A tyrosine on a loop of the target, a DUF2787 domain-containing protein from Gammaproteobacteria, stood out at this site: the starting nanobody (VHH) met it with framework, CDR1 and CDR3 side chains together. Nearby lay a largely nonpolar patch formed by strands and a helix, and a loop with accessible backbone.

Target sequence: MNININDLPLPVTSKLTDIIKDALKGKDLNGKTSVTLNFRDPDYSAETGGYHPVEIMLKRKGDDWYFQYITDFCYVGIGPYAELVKDLDFDFGAGVFQTQYGYYRIEEASDIYPVWEQNFCFHKTKGSIYTCKVSV

Starting nanobody: QVQLQESGGGLVQAGGSLRLSCAASGSTSSIFLMGWYRQAPGKEREQVAGILSNGLTNYADSVKGRFTISRDNDTVYLQMNSLKPEDTAVYYCAARLLTLKIRGGEYLYWGQGTQVTVSS

A model of the two together, with the target as the first chain:
Amino acid sequence: MNININDLPLPVTSKLTDIIKDALKGKDLNGKTSVTLNFRDPDYSAETGGYHPVEIMLKRKGDDWYFQYITDFCYVGIGPYAELVKDLDFDFGAGVFQTQYGYYRIEEASDIYPVWEQNFCFHKTKGSIYTCKVSV
Amino acid sequence: QVQLQESGGGLVQAGGSLRLSCAASGSTSSIFLMGWYRQAPGKEREQVAGILSNGLTNYADSVKGRFTISRDNDTVYLQMNSLKPEDTAVYYCAARLLTLKIRGGEYLYWGQGTQVTVSS
């Protein structure tokens, strides 16, 4: 599997692509044009907190795979009415960086994304917090 | 932990100006966003203006061209010009850390609020 990070508007690193490749090891992607990875902290709840779920989607173009979005989510609300909503959304397909406060051109997140990625990669690898579910 | 201290609210005539300040203290190095929200009686709290750690700003449509958010280190200012009676509200400073780990229910740090009253 080759994940092409050339010409992306954000500085995606090999730390992230290595995590994705490892999570896809042994998965049958033959004939598939998209893949979604959902990283979850099994102990995350609206009441006790935890680590935000992360979803990453890639689309295939020729022999290469390209990022469509990288999104984390958080609970908002209280009790049985708490719902999981987008927190930070790096949408490469639409060219948008979204927060709960506003929408920006994705390249304007170039100072923010590296800090986000470093935190995620640390929690996935060193923290061993996240389990991953793959969907095609 | 982050603590937020607002100041600068008060009573002002329509067409007048106020400048709100919000000083952040504590573990401020991870602050990703600081901003201002407001809540009028009987309404939901709404975003007024925000500033990201990289200087990007966002404004509600109702305040564009009249309000200016700015940041100096860990202090955020809201310059409010051409005030209207509709701007009457409690104004809250808010801050968000850039982190994936969160205690339940705690998304933003909030100040206690400062009243702005615009008389006609």

All structures and outcomes here came from computation, and no affinity was measured. Numbering runs sequentially along each chain, without an antibody scheme, and every change was made in the binder.

Tried Leu33→Lys in CDR1, where the leucine had rested against that loop tyrosine, target Tyr101. Binding dropped steeply, per the model, and the starting design was kept. The mutant could not be placed on the target with confidence. A charged amine was probably costly where a nonpolar side chain had covered the ring.

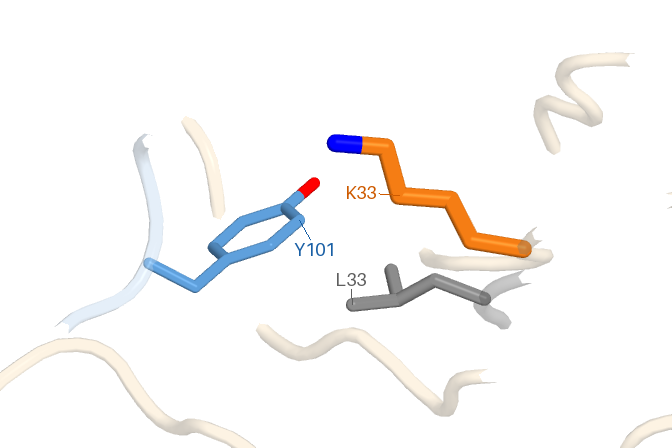
Leu33→Lys beside target Tyr101, with the old side chain in gray, the new one in orange and the target in blue. In every panel, a dashed line is a polar contact in that particular model; the description keeps to bonds found in a majority of the models.

Tyr107→Asp replaced a CDR3 ring that lay against target Cys74 and Gln100. Scoring placed its predicted binding above the starting design, and the change was carried forward. Asp107 formed a hydrogen bond to target His52, although it sat near the like charge of target Asp87. Binder Phe32 and Arg96 came against target Tyr101 as Tyr37 left it, and binder Asn58 gained a hydrogen bond to target Tyr104. The new polar contacts and repacking may have outweighed the repulsion.

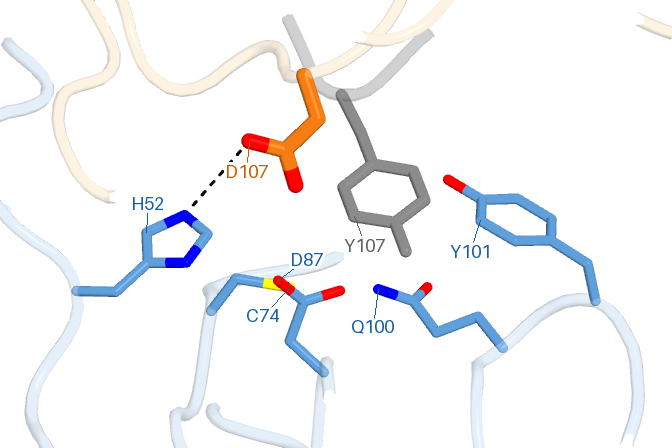
Tyr107→Asp among target His52, Cys74, Asp87, Gln100 and Tyr101.

Evaluated Leu98→Lys in CDR3, where the leucine had touched Ile112 and Val115 of the target helix and its backbone had hydrogen-bonded to Asn119. This mutant was predicted to bind more weakly than the best design so far and was dropped. Of those contacts, lysine kept only Ile112. The pose shifted, and binder Phe32 lost target Leu88 and Tyr101, suggesting that the nonpolar patch accommodated a charge poorly.

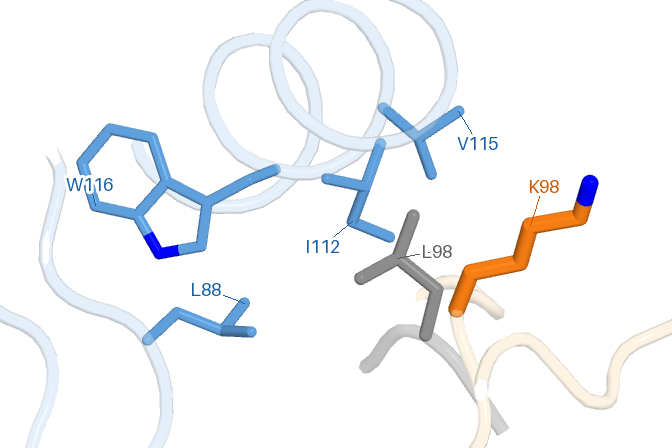
Leu98→Lys with target Leu88, Ile112, Val115 and Trp116.

Tried Ser53→Lys in CDR2, at a serine that only grazed target Ile112. Modelled binding fell sharply, and serine stayed. No reliable pose emerged to explain the loss, though a long, charged side chain may have lacked room beside the helix.

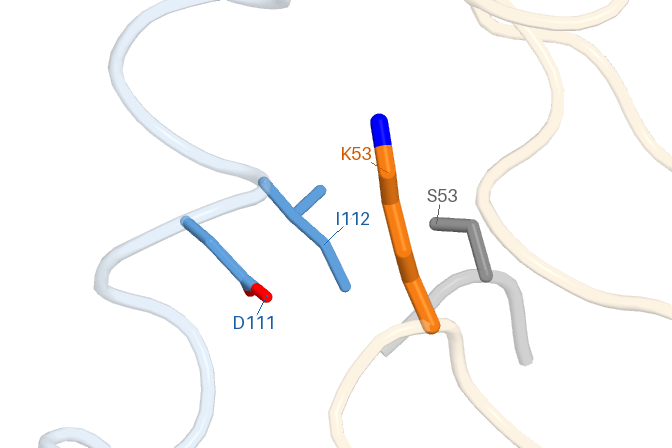
Ser53→Lys near target Asp111 and Ile112.

Leu33→Trp put an indole in place of the CDR1 leucine against target Tyr101. The computed ranking set it above the best design so far, and it was kept alongside Asp107. Trp33 packed against the same tyrosine, plausibly with a broader surface. Binder Asn58 lost its hydrogen bond to target Tyr104, while binder Asp107 was no longer close to target Asp87, which may also have helped.

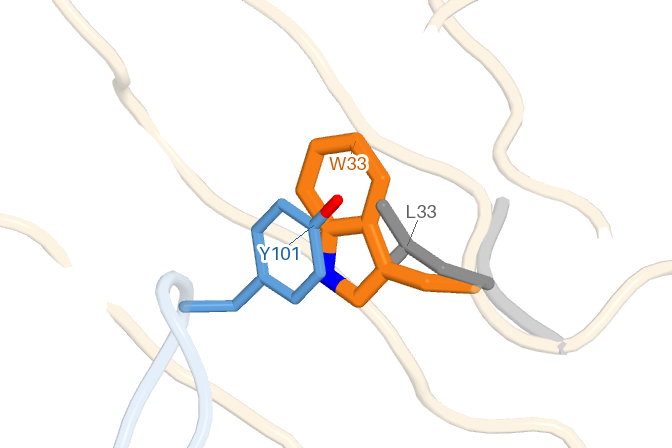
Leu33→Trp beside target Tyr101.

Evaluated Leu52→Ile/Arg96→Lys/Ile102→Val/Arg103→Ser. In CDR2, Leu52 had touched target Tyr104. In CDR3, Arg96 had formed a salt bridge with target Asp87 and leaned on Tyr101, Ile102 had paired backbones with target Gly50 and touched His52, and Arg103 had no lasting partner. This mutant was predicted to bind more strongly than the best design so far, and all four changes were carried forward. Ile52, Lys96 and Val102 preserved the old contacts, and Ser103 brushed target Thr48 and Gly49. A backbone hydrogen bond between binder Gly105 and target Ala46, seen at the start, returned, as did the closeness of binder Asp107 to target Asp87. CDR3 may have settled better along the target loop, but no single change could be credited.

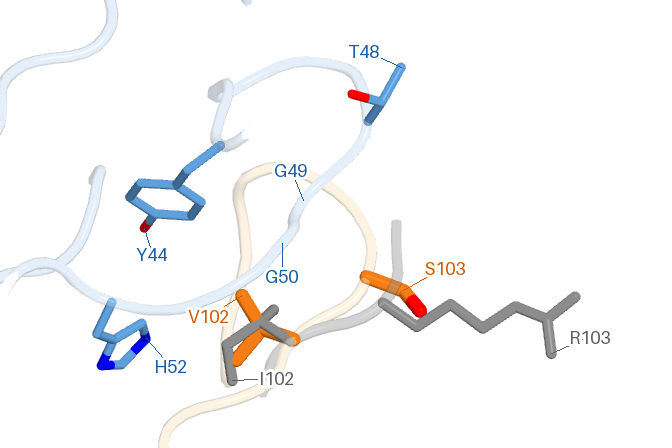
Ile102→Val/Arg103→Ser with target Tyr44, Thr48, Gly49, Gly50 and His52.

Tried Asn54→Asp/Leu56→Val/Thr57→Phe/Leu98→Pro. In CDR2, Asn54 had hydrogen-bonded to target Asp111 and the Glu108 backbone, Leu56 had covered target Tyr104 and Glu108, and the Thr57 backbone had bonded to that same tyrosine. Leu98 had sat on the target helix. Binding dropped heavily, per the model, and the set was discarded. Asp54 lost the hydrogen bonds and faced the negative charges of target Glu108 and Asp111, while Phe57 found no stable contact. Val56 and Pro98 kept their partners, the proline adding target Trp116. Repulsion was a plausible cause, though the combined changes left it unproven.

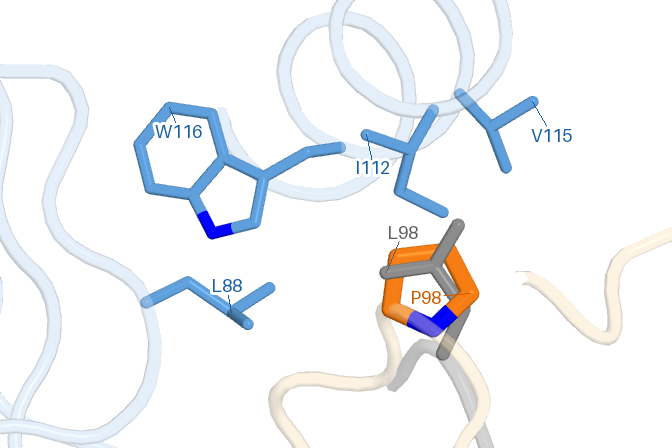
Leu98→Pro with target Leu88, Ile112, Val115 and Trp116.

Phe32→Asn/Leu98→Val/Leu100→Phe/Asp107→Gln spanned CDR1 and CDR3. Phe32 had nestled among target Leu88, Phe97, Thr99, Tyr101 and Ile112, and Leu98 against the helix. Leu100 had paired backbones with target His52 and packed against it, Asp72, Trp116, Phe120 and His123, while Asp107 had bonded to that histidine. Scoring put this mutant's predicted binding far below the best design so far, and it was set aside. It had no dependable pose. Losing the ring at 32 or crowding the pocket around 100 could have been responsible, but the effects were inseparable.

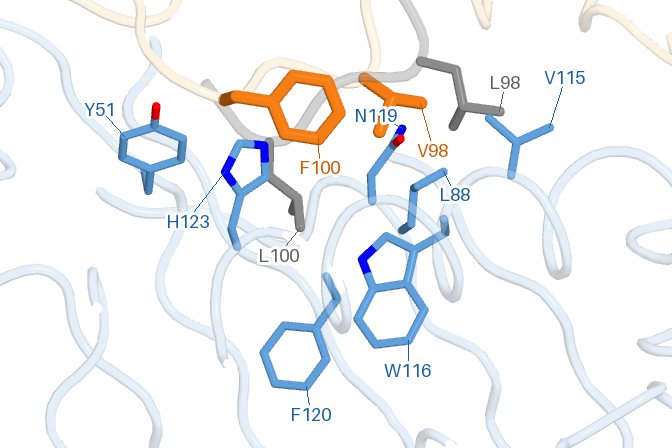
Leu98→Val/Leu100→Phe with target Tyr51, Leu88, Val115, Trp116, Asn119, Phe120 and His123.

Evaluated Leu108→Arg, at a CDR3 leucine that only skimmed target Tyr101. This mutant was expected to bind about as strongly as the best design so far, which stayed unchanged. Arginine touched the tyrosine just as lightly, and its charge could probably remain in solvent.

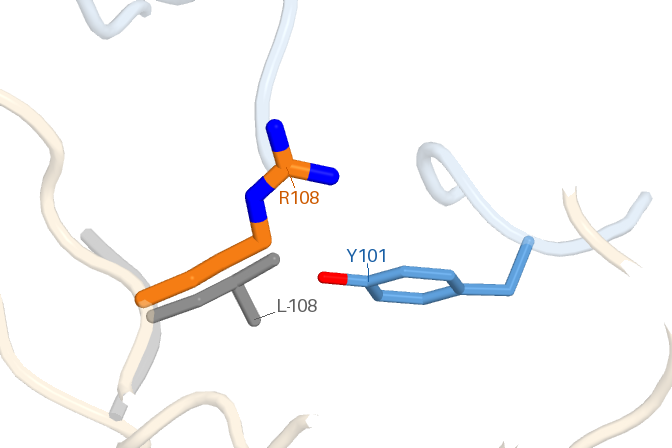
Leu108→Arg near target Tyr101.

Tried Ile52→Val/Leu56→Phe/Leu98→Ile/Lys101→Ser. Binder Ile52 and Leu56 had both met target Tyr104, Leu98 had lain on the helix, and binder Lys101 had rested on target Tyr51. Computed binding fell a long way, and none of the changes was kept. Val52 now barely reached Tyr104, whereas the other replacements held their partners and Ile98 added target Trp116. Binder Thr57 lost its hydrogen bond to target Tyr104, and Asn58 lost its packing and hydrogen bond with target Tyr101. Altered side-chain shapes may have unseated CDR2, although no one change could be blamed.

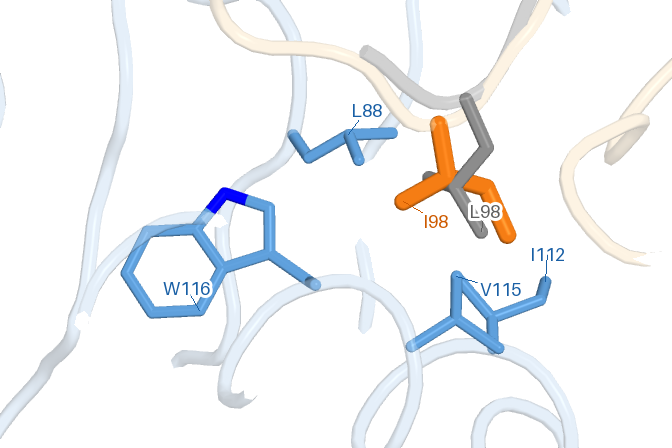
Leu98→Ile with target Leu88, Ile112, Val115 and Trp116.

Phe32→Tyr added a hydroxyl to the CDR1 ring held among target Leu88, Phe97, Thr99, Tyr101 and Ile112. The prediction placed it below the best design so far, so phenylalanine stayed. Tyr32 retained only Leu88. Binder Leu98 gained target Trp116, but Thr57 lost its bond to target Tyr104. The mostly nonpolar pocket seemingly lacked room or a partner for the hydroxyl.

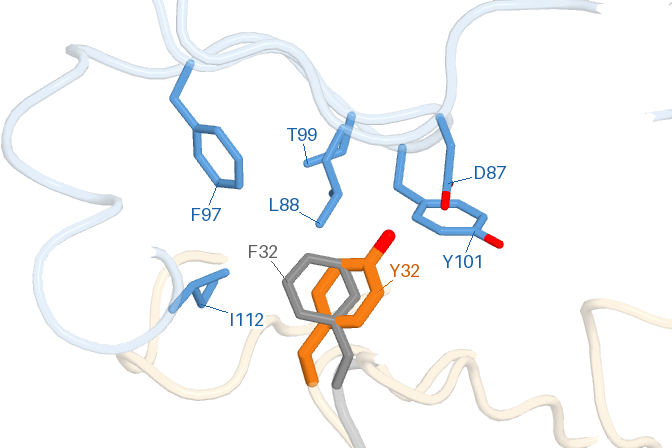
Phe32→Tyr among target Asp87, Leu88, Phe97, Thr99, Tyr101 and Ile112.

Evaluated Trp33→Leu, restoring the starting residue where tryptophan lay against target Tyr101. This mutant was predicted to bind much more weakly than the best design so far, and tryptophan was retained. Leucine still touched Tyr101, but binder Phe32 and Lys96 no longer did, and the bond from binder Thr57 to target Tyr104 disappeared. The indole therefore seemed to support its neighbours' packing as well as supplying its own.

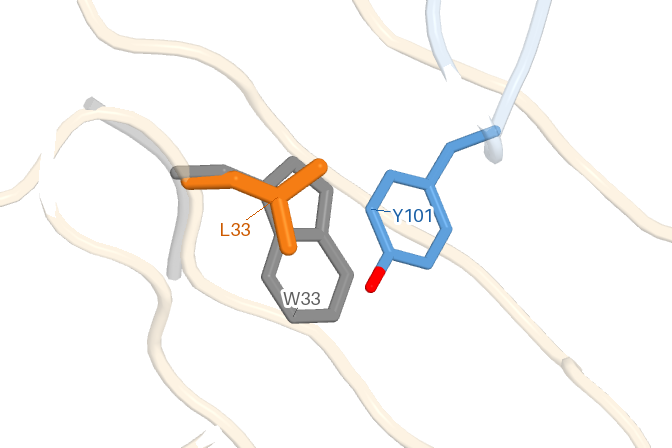
Trp33→Leu beside target Tyr101.

Tried Leu100→Pro/Ser103→Gln/Gly104→Lys/Gly105→Leu in CDR3. Leu100 had filled the pocket by target His52, Ser103 and Gly104 had brushed the target loop around Thr48, and Gly105 had paired backbones with target Ala46. Binding dropped sharply in the model, and the mutant was discarded. Pro100 touched target Tyr51, Asn119 and His123 but lost the His52 backbone bond, and Leu105 touched Ala46 without bonding to it. Gln103 and Lys104 made only glancing contact. Proline lacks an amide hydrogen, and glycine allows turns that other residues resist, so disrupted backbone pairing was a likely explanation for the set as a whole.

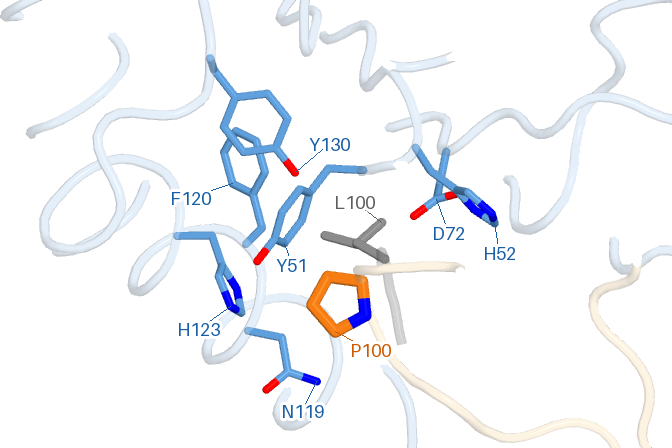
Leu100→Pro with target Tyr51, His52, Asp72, Asn119, Phe120, His123 and Tyr130.

Gly104→Ser gave a small side chain to a CDR3 position that lightly touched the target from Ala46 to Gly49. Scoring left its predicted binding about level with the best design so far, and glycine remained. Serine grazed target Thr48 and Gly49, apparently fitting without adding anything useful.

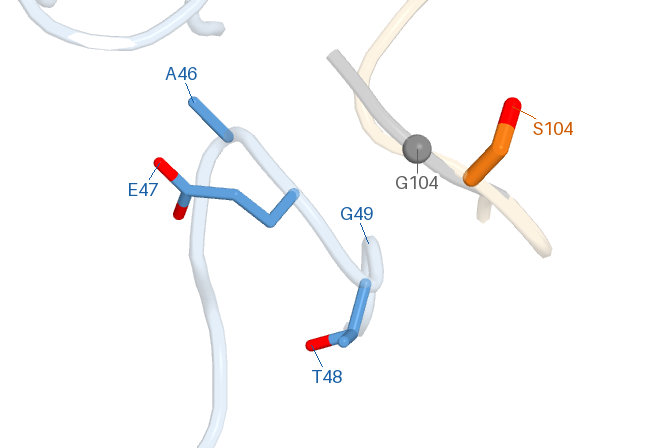
Gly104→Ser beside target Ala46, Glu47, Thr48 and Gly49.

Evaluated Val102→Leu in CDR3, where valine had packed against target His52 and paired backbones with Gly50. This mutant was modelled as binding more weakly than the best design so far and was not kept. Leucine preserved the backbone bond but met target Tyr44 instead of His52. Both isoleucine and valine had reached the histidine, suggesting that branching near the backbone suited this spot.

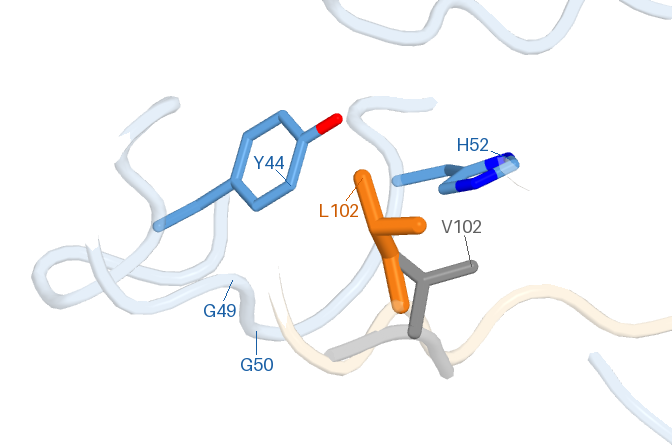
Val102→Leu with target Tyr44, Gly49, Gly50 and His52.

The best design overall carried Leu33→Trp/Leu52→Ile/Arg96→Lys/Ile102→Val/Arg103→Ser/Tyr107→Asp. It ranked far above the start in the predictions, with a confidently modelled interface.

Final sequence: QVQLQESGGGLVQAGGSLRLSCAASGSTSSIFWMGWYRQAPGKEREQVAGIISNGLTNYADSVKGRFTISRDNDTVYLQMNSLKPEDTAVYYCAAKLLTLKVSGGEDLYWGQGTQVTVSS

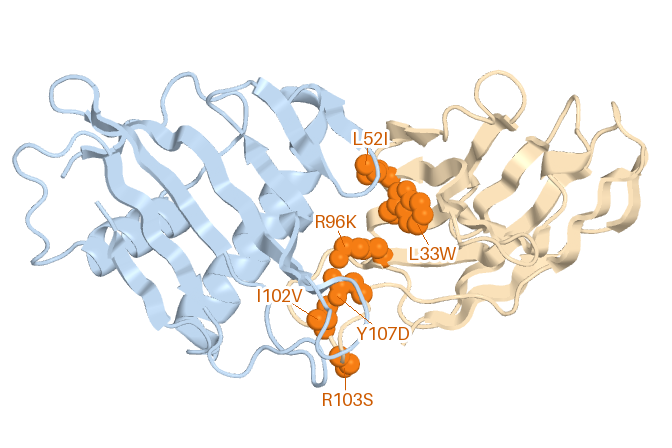
The whole final complex, with the target in pale blue, the binder in pale orange and side chains that differ from the start as orange spheres.

The predictions favored a nonpolar core in the binder: phenylalanine at 32 in the pocket by target Leu88, tryptophan at 33 against target Tyr101, and leucines at 98 and 100 along the helix. Around it, they favored aspartate at 107 bonding to target His52 and a beta-branched residue at 102 packing against that histidine. The best design also had a positive charge at 96 opposite target Asp87, a neutral Asn54 beside target Glu108 and Asp111, aliphatic residues at 52 and 56 on target Tyr104, and a CDR3 backbone paired with target Ala46, Gly50 and His52. Those side chains, like Leu100, were varied only in combination, so their individual importance was less certain. Positions 104 and 108 tolerated the single changes tried. The predictions argued against lysine at 33, 53 or 98, a hydroxyl on the ring at 32 and leucine at 102, and more tentatively against an acid at 54 or changes that break the CDR3 backbone pairing.